User: The target is an unannotated protein from an Actinomycetes bacterium, possibly just one domain of it, and the binder is an antibody Fv.

Target: MRRSVRAGLVAVSMSTVVIAGCGGSSGSDSGSTDGATPPDVVAKGDDALKFDQARYAATAGSVEIELVNSGSQPHSLLIEKVSGFKKLSVSGKGDIDRGTATLEPGTYTIYCDVVGHRGAGMEAKLIIS

Starting design: VH: QVQLVQSGAEVKKPGSSVKVSCKASGYTFTDYFINWVRQAPGQGLEWMGEILPKFGATYYNEKFKAKATITADKSTSTAYMELSSLRSEDTAVYYCARDLDIKVGALAYWGQGTTVTVSS VL: DIQMTQSPSSLSASVGDRVTITCRASQDISNRLNWYQQKPGKAPKLLIYYADKLESGVPSRFSGSGSGTDFTFTISSLQPEDIATYFCQQMSYITLTFGGGTKVEIK

The predicted pose of the binder on its target:
């Protein structure tokens, strides 16, 4: 009866240990849906060889990025000039990959490195504040 | 309210350069992209590039990358575009424009335009 | 780069007429298309963003529709003050591109 959340299906990255603390303990998520922390950036790749947005924004620090394949073409996600971020890769429709980057405030470019995809426009700005 | 006020018209000789200014007011200058758009006489609009002043991050249309240099001065809330090695085909009106917001590349606010005329 | 093709390049219509302008992208741009009005001697003015969202203060006779590669801009009842050139512009790529423009005149 309770909806099985996809987050429960997969490896749960560390999520949600956090509690609705009161008093001096750090505040916490107030029991959001699904019981998992949403990614900070969700990029969807499609068969038009695009990310679903030309601009993404997130808060500086530990940034969780999710790549979703909304089509049948394989896609990847890299952050230009951020070599410590292991590229995300998806191959089939509905595939998801996630990774975390530690990003200082700044403007970054994300792109797909599948041959021809960046040239077809598969890139976007990532603005970290 | 948002205002973008550009420097006055310029008449230049071929081979020279020009620096057009765009002074912003009525909003937090560092938080929005400033775009540069050109319009040659009787022609359509061409996007030249943009800057996010907070970080000095620039993006250029490849057509203009060797021609234009886009900068911003946060202390005066002013964006600049310098055109180098001017030729007669650089004669145009040059506009600055601010995005609607950081995530939306719709050009919601426009300067009055700066006419640059290049003639021998 | 992506190309934006506007049709027609110019048109004449009577006051009260419905005016339709089309814009075609060379690649799928989803709904990431904007429409601008430029009156003679003036800077462009944003009318519509994200294909169909009317900018604040823009009269309701202006509308847009479309997704993917084919987009339409409509003036439901042309007014004398609508004499202008209209441009589409895509914002799906880092490089922004405009259509060639459609000049609208009154008969």
């Amino acid at each position: 009866m309770r909806r099985s959340v996809r987050a429960g299906l997969v490896a749960v990255s560390m999520s949600t240990v956090v509690i609705a603390g009161c008093g001096g303990s750090s505040g916490s998520d107030s029991g959001s849906t699904d019981g998992a922390t949403p990614p900070d950036v969700v990029a969807k790749g499609d068969d038009a060889l695009k990310f679903d947005q030309a601009r993404y924004a997130a808060t500086a620090g530990s940034v969780e990025i999710e790549l979703v394949n909304s089509g049948s073409q394989p896609h990847s996600l890299l952050i230009e000039k951020v070599s410590g971020f292991k590229k995300l890769s998806v191959s089939g429709k509905g595939d998801i990959d996630r990774g975390t980057a530690t990003l200082e405030p700044g403007t970054y470019t994300i792109y797909c490195d599948v041959v021809g995809h960046r040239g077809a426009g598969m890139e976007a700005k990532l603005i970290i504040s | 309210q948002v205002q973008l006020v550009q420097s006055g018209a310029e008449v230049k000789k071929p081979g020279s350069s020009v620096k057009v200014s765009c002074k912003a007011s009525g909003y937090t200058f560092t938080d929005y992209f400033i775009n540069w758009v050109r319009q040659a006489p009787g022609q359509g609009l061409e996007w030249m590039g943009e800057i996010l002043p907070k970080f000095g991050a620039t993006y250029y249309n490849e057509k203009f990358k060797a021609k234009a240099t886009i900068t911003a001065d946060k202390s005066t809330s002013t964006a600049y575009m310098e055109l180098s090695s001017l030729r007669s085909e650089d004669t145009a009106v040059y506009y600055c424009a601010r995005d609607l917001d950081i995530k939306v590349g719709a050009l919601a606010y426009w300067g009055q335009g700066t006419t640059v005329t290049v003639s021998s | 780069d992506i190309q934006m093709t506007q049709s027609p390049s110019s048109l004449s219509a009577s006051v009260g007429d419905r005016v339709t302008i089309t814009c075609r992208a060379s690649q799928d741009i989803s709904n990431r298309l904007n429409w601008y009005q430029q009156k003679p001697g003036k800077a462009p003015k944003l009318l519509i963003y994200y294909a169909d969202k009317l900018e604040s203060g823009v009269p309701s006779r202006f509308s847009g529709s479309g997704s993917g590669t084919d987009f339409t801009f409509t003036i439901s009842s042309l007014q004398p003050e609508d004499i202008a050139t209209y441009f589409c512009q895509q914002m799906s790529y880092i490089t922004l591109t405009f259509g060639g423009g459609t000049k609208v005149e009154i008969k």

How does this design sit?

Reply: Every structure and binding outcome here comes from computation, and none from experiment. Numbering is sequential along each chain.

The heavy chain lies against the target's strands. Its Glu50 forms salt bridges with target Arg55 and Lys125, and its Asp99 also pairs with that arginine. Heavy-chain Phe33 and Ile102 rest on target Ile127, while the light chain reaches the loop around target Asp52 and the stretch from Ala120 to Lys125.

User: What happens with threonine in place of heavy-chain Lys54 and leucine in place of light-chain Tyr93?

Reply: The pair is predicted to be harmful. Lys54 only grazes target Ser129, whereas Tyr93, in CDR-L3, lies against target Ala120 and Gly121 and hydrogen-bonds to the Ala120 backbone. Leucine cannot make that bond, but the design has no reliable pose and either mutation could be responsible. The starting design remains the reference.

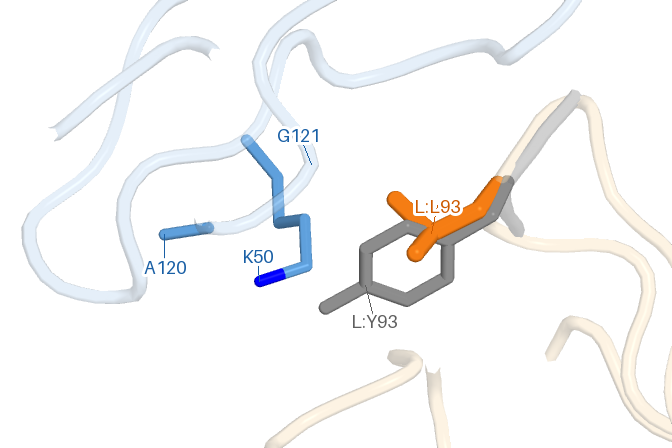
Leucine in place of light-chain Tyr93 near target Lys50, Ala120 and Gly121, with the old side chain gray, the new one orange and target residues blue. Each close-up shows one of several predicted models, with close polar atoms joined by dashes; the text counts only contacts that most of the models share.

User: And methionine in place of heavy-chain Phe55?

Reply: This is predicted to be harmless, with no clear gain, so the reference stays. Methionine covers target Pro105 and Gly106 as the ring does, suggesting that a flexible nonpolar side chain can also serve at this CDR-H2 position. Heavy-chain Tyr59 and light-chain Ile94 gain hydrogen bonds without changing the outcome.

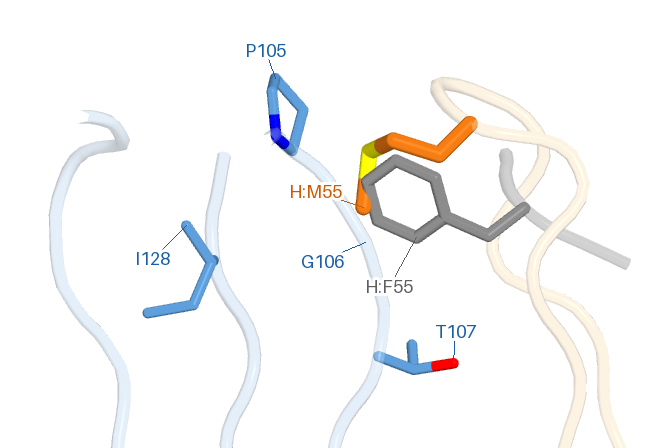
Methionine in place of heavy-chain Phe55, with target Pro105, Gly106 and Thr107.

User: What about histidine in place of heavy-chain Glu50 and tyrosine in place of heavy-chain Asp101?

Reply: The modelled interaction gets much weaker. Glu50 pairs with both target Arg55 and Lys125, while Asp101 only brushes that arginine. No dependable pose emerges. Removing two acids from a basic patch is a plausible cause, though their shares cannot be separated.

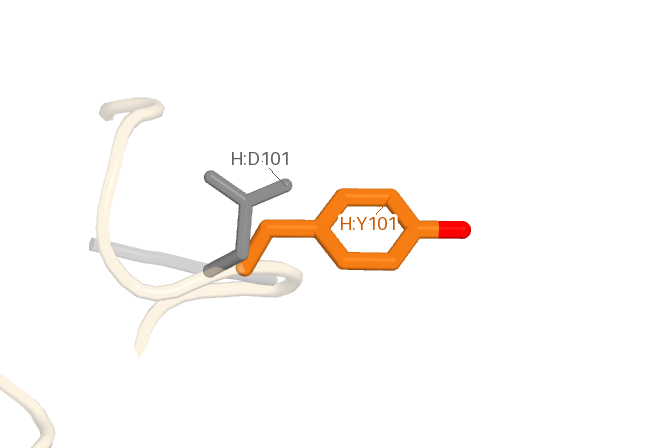
Tyrosine in place of heavy-chain Asp101, with no target residue close enough to draw.

User: Suppose we put tyrosine in place of heavy-chain Phe55, glutamine in place of heavy-chain Asp101 and phenylalanine in place of light-chain Tyr93?

Reply: The predicted effect is strongly negative. The design adds a hydroxyl by target Pro105 and Gly106, removes a charge near target Arg55 and deletes the hydroxyl that probably bonds to target Ala120. The substitutions look mild, yet together they leave the placement uncertain, and none can be singled out.

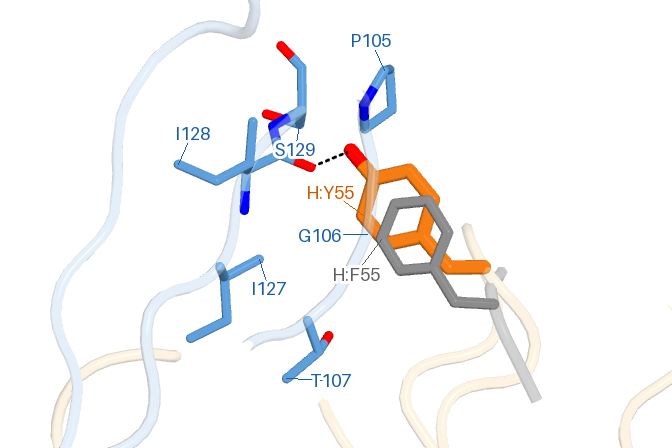
Tyrosine in place of heavy-chain Phe55, with target Pro105, Gly106, Thr107 and Ile127.

User: How does phenylalanine in place of light-chain Arg32 fare?

Reply: It is predicted to be very helpful, and this design becomes the reference. In CDR-L1, arginine hydrogen-bonds to the backbone of target Phe51 and Asp52 and leans on Gln53. Phenylalanine simply rests against Asp52 and Gln53, and light-chain Tyr93 lets go of target Ala120. Lost hydrogen bonds do not explain a gain; perhaps arginine's bonds fail to repay the cost of pulling its charge out of water.

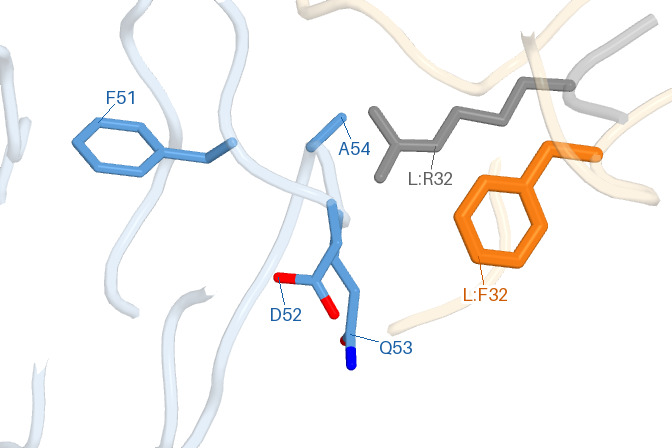
Phenylalanine in place of light-chain Arg32, with target Phe51, Asp52 and Gln53.

User: What about aspartate in place of light-chain Ser92 and leucine in place of light-chain Ile94?

Reply: Together they make the modelled interaction far weaker. Ser92 sits at the fringe of target Lys50, Gln53 and Ala54, and Ile94 lies along target Glu123, Ala124 and Lys125. With no trustworthy pose afterwards, the added charge and the altered branching are both suspects.

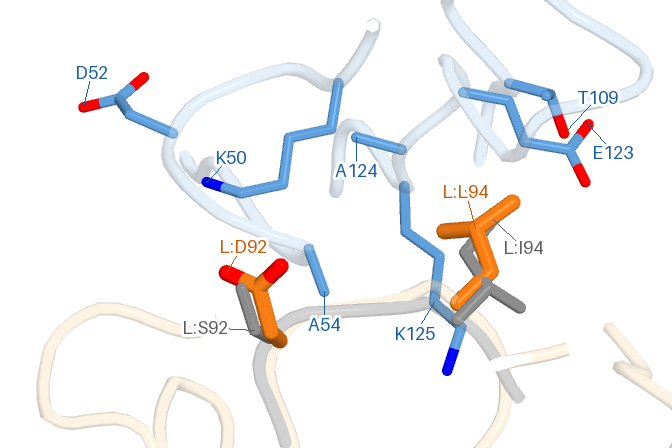
Aspartate in place of light-chain Ser92 and leucine in place of light-chain Ile94, with target Lys50, Ala54, Glu123 and Lys125.

User: And tyrosine in place of heavy-chain Phe33?

Reply: The predicted effect is severely negative. Phe33, in CDR-H1, presses against target Arg55 and Ile127. Tyrosine adds only a hydroxyl, yet the design no longer docks convincingly, and the contacts do not show why.

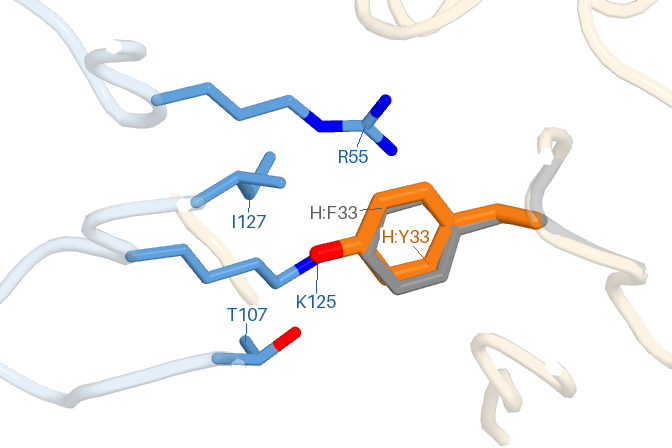
Tyrosine in place of heavy-chain Phe33, with target Arg55, Lys125 and Ile127.

User: What if tyrosine in place of heavy-chain Phe33 comes with aspartate in place of light-chain Ser30 and arginine in place of light-chain Tyr93?

Reply: That combination is predicted to be helpful, and all three mutations enter the reference. Tyr33 keeps the ring's contacts with target Arg55 and Ile127, so its effect seems to depend on context. Ser30 has no lasting contact, but Asp30 forms a salt bridge with target Lys50, despite also approaching the like-charged target Asp46. Arg93 takes over tyrosine's packing against target Lys50 and Gly121. Heavy-chain Tyr59 trades contact with target Thr107 for a hydrogen bond to Glu123. The salt bridge may contribute, but no mutation earns the credit alone.

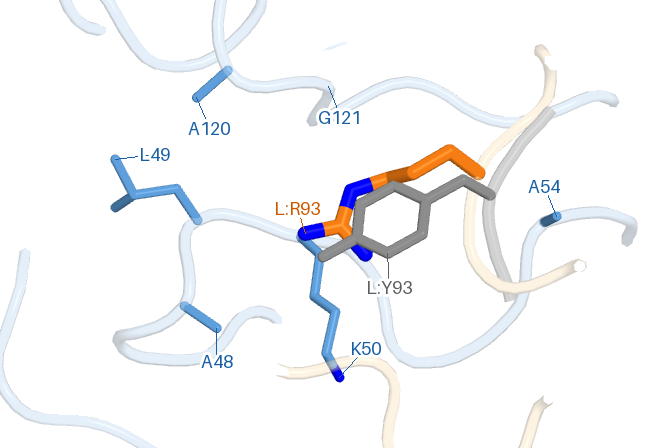
Arginine in place of light-chain Tyr93, with target Lys50, Ala120 and Gly121.

User: How about isoleucine in place of light-chain Arg93?

Reply: This mutation is predicted to be very harmful. Arginine lies against target Lys50 and Gly121, and isoleucine yields no credible pose. Arginine and tyrosine both have reach and a polar tip, which this site may prefer to a short, branched hydrocarbon.

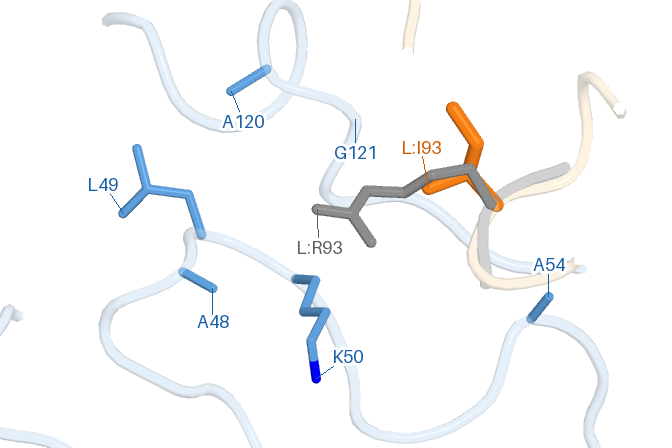
Isoleucine in place of light-chain Arg93, with target Lys50, Ala120 and Gly121.

User: And glutamate in place of light-chain Phe32?

Reply: The modelled interaction is essentially unchanged, and the reference keeps phenylalanine. The ring rests on target Asp52, while glutamate only skims Asp52 and Gln53. Since that packing appears dispensable, the earlier gain here may owe more to removing arginine than to adding a ring.

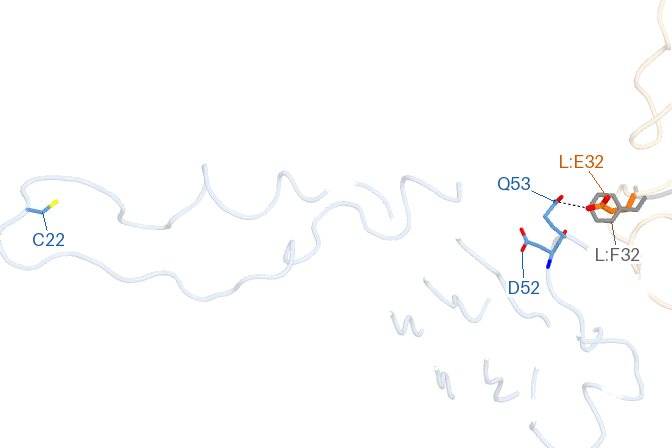
Glutamate in place of light-chain Phe32, with target Asp52 and Gln53.

User: What does valine in place of heavy-chain Ile102 do?

Reply: It has a large negative predicted effect. Ile102, in CDR-H3, makes a backbone hydrogen bond to target Arg55 and nestles against Ile127. Valine holds no stable contact, and the binder shifts position. It is only one carbon smaller, which suggests that a close nonpolar fit keeps that backbone bond aligned.

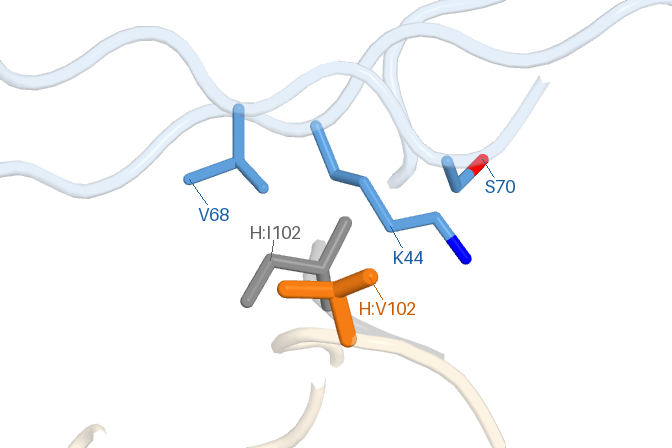
Valine in place of heavy-chain Ile102, with target Lys44, Val68 and Ser70.

User: What about isoleucine in place of light-chain Met91 and valine in place of light-chain Arg93?

Reply: The modelled interaction weakens sharply, and the pose becomes unreliable. Met91 has only a glancing contact with target Ala54. Valine, like isoleucine before it, lacks arginine's reach toward target Lys50 and Gly121, although the mutation at 91 may also matter.

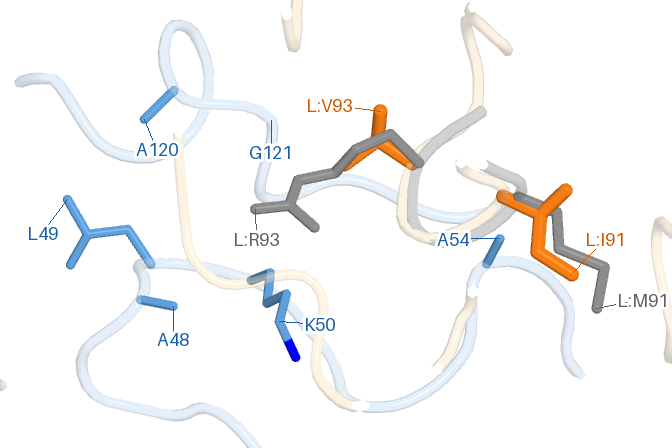
Isoleucine in place of light-chain Met91 and valine in place of light-chain Arg93, with target Lys50, Ala54 and Gly121.

User: And phenylalanine in place of heavy-chain Tyr33, with proline in place of heavy-chain Gly105?

Reply: The pair is predicted to be harmless but no improvement, so it is not kept. Either ring sits against target Arg55 and Ile127. Proline rests on that arginine where glycine hardly reaches it, while heavy-chain Tyr59 loses its bond to target Glu123. The hydroxyl at 33 appears unnecessary in this setting.

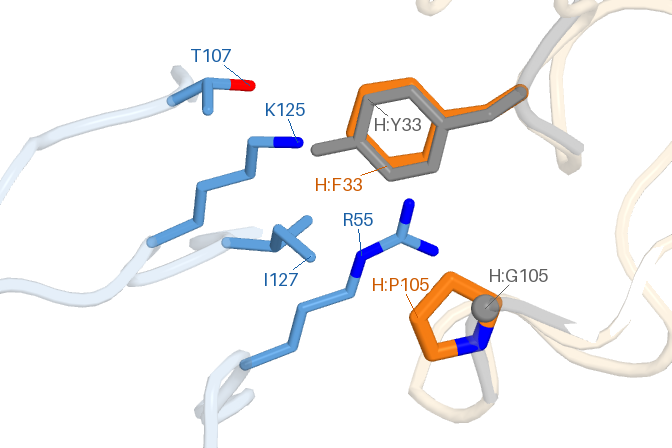
Phenylalanine in place of heavy-chain Tyr33 and proline in place of heavy-chain Gly105, with target Arg55 and Ile127.

User: How about aspartate in place of heavy-chain Ala57 and glutamate in place of light-chain Phe32?

Reply: The modelled interaction gets stronger, and both mutations join the reference. Asp57, in CDR-H2, keeps alanine's contact with target Thr107 and adds a salt bridge to Lys125. Glu32 loosens the contact with target Asp52. Because that glutamate alone makes little difference to the same reference, the aspartate is the likely source of the gain.

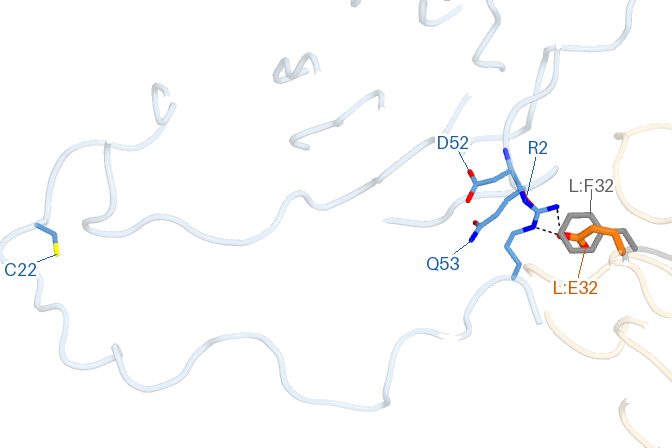
Glutamate in place of light-chain Phe32, with target Asp52 and Gln53.

User: What happens with tyrosine in place of heavy-chain Asp57 and tyrosine in place of heavy-chain Val104?

Reply: These are predicted to be very harmful together, leaving no well-defined pose. Tyrosine at 57 cannot form the salt bridge to target Lys125, and Val104 lies at the margin of target Arg55. Lost charge or crowding by either ring could account for it.

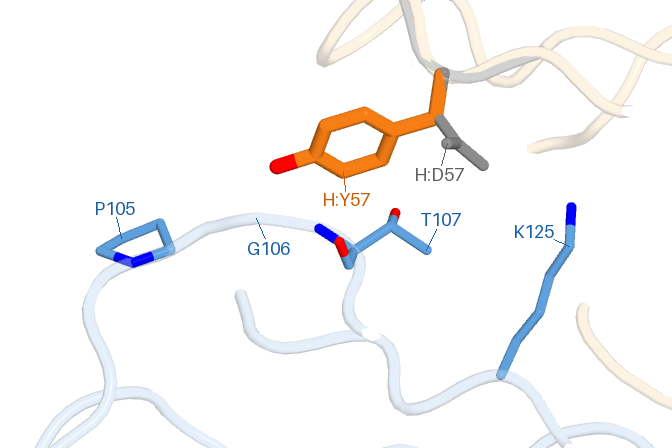
Tyrosine in place of heavy-chain Asp57, with target Thr107 and Lys125.

User: And asparagine in place of heavy-chain Asp57, serine in place of light-chain Asp30 and leucine in place of light-chain Arg93?

Reply: The predicted effect is again strongly negative. The design removes the acids paired with target Lys125 and Lys50 and shortens the side chain lying against target Gly121. It finds no convincing placement, and the blame cannot be divided.

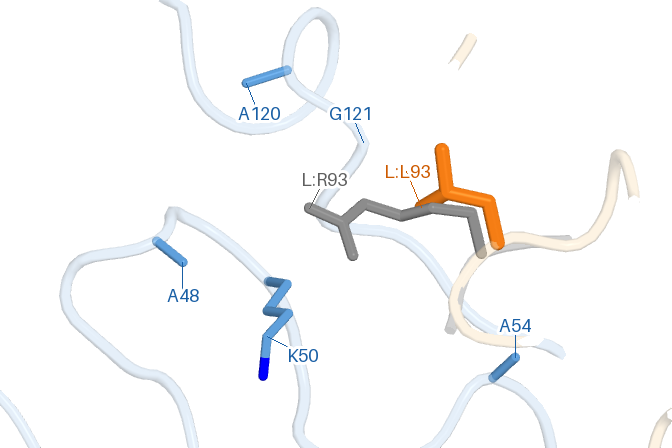
Leucine in place of light-chain Arg93, with target Lys50, Ala120 and Gly121.

User: Which design is best overall, and what does this target want?

Reply: The best is the standing reference, with heavy-chain Tyr33 and Asp57 and light-chain Asp30, Glu32 and Arg93. Its interface is confidently modelled, and it is predicted to bind far better than the starting design.

Final design: VH: QVQLVQSGAEVKKPGSSVKVSCKASGYTFTDYYINWVRQAPGQGLEWMGEILPKFGDTYYNEKFKAKATITADKSTSTAYMELSSLRSEDTAVYYCARDLDIKVGALAYWGQGTTVTVSS VL: DIQMTQSPSSLSASVGDRVTITCRASQDIDNELNWYQQKPGKAPKLLIYYADKLESGVPSRFSGSGSGTDFTFTISSLQPEDIATYFCQQMSRITLTFGGGTKVEIK

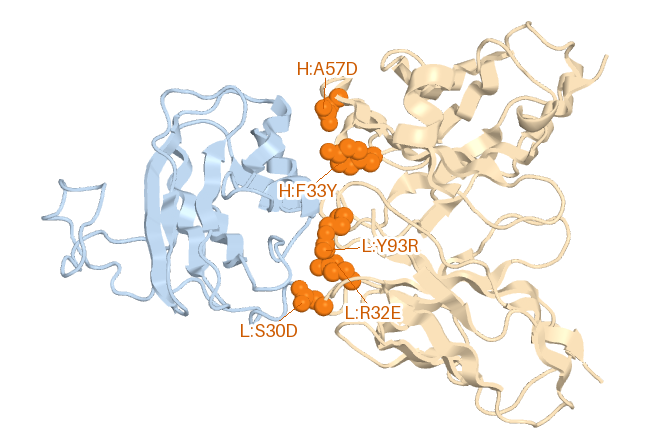
The whole final complex, with the target pale blue, the binder pale orange and side chains that differ from the start as orange spheres.

The predictions favor acids facing the target's basic residues: heavy-chain Glu50 and Asp99 at Arg55, heavy-chain Glu50 and Asp57 at Lys125, and light-chain Asp30 at Lys50, though most of these are not tested singly. Against target Ile127, they favor isoleucine at heavy-chain 102 and an aromatic ring at heavy-chain 33, where tyrosine depends on context. Phenylalanine or methionine at heavy-chain 55 covers target Pro105 and Gly106, and light-chain Ile94 lines target Glu123 to Lys125. Light-chain 93 seems to need a long side chain with a polar tip.

They argue against arginine at light-chain 32, purely nonpolar residues at light-chain 93, shortening heavy-chain Ile102 and stripping away the acids that meet the target's lysines and arginine.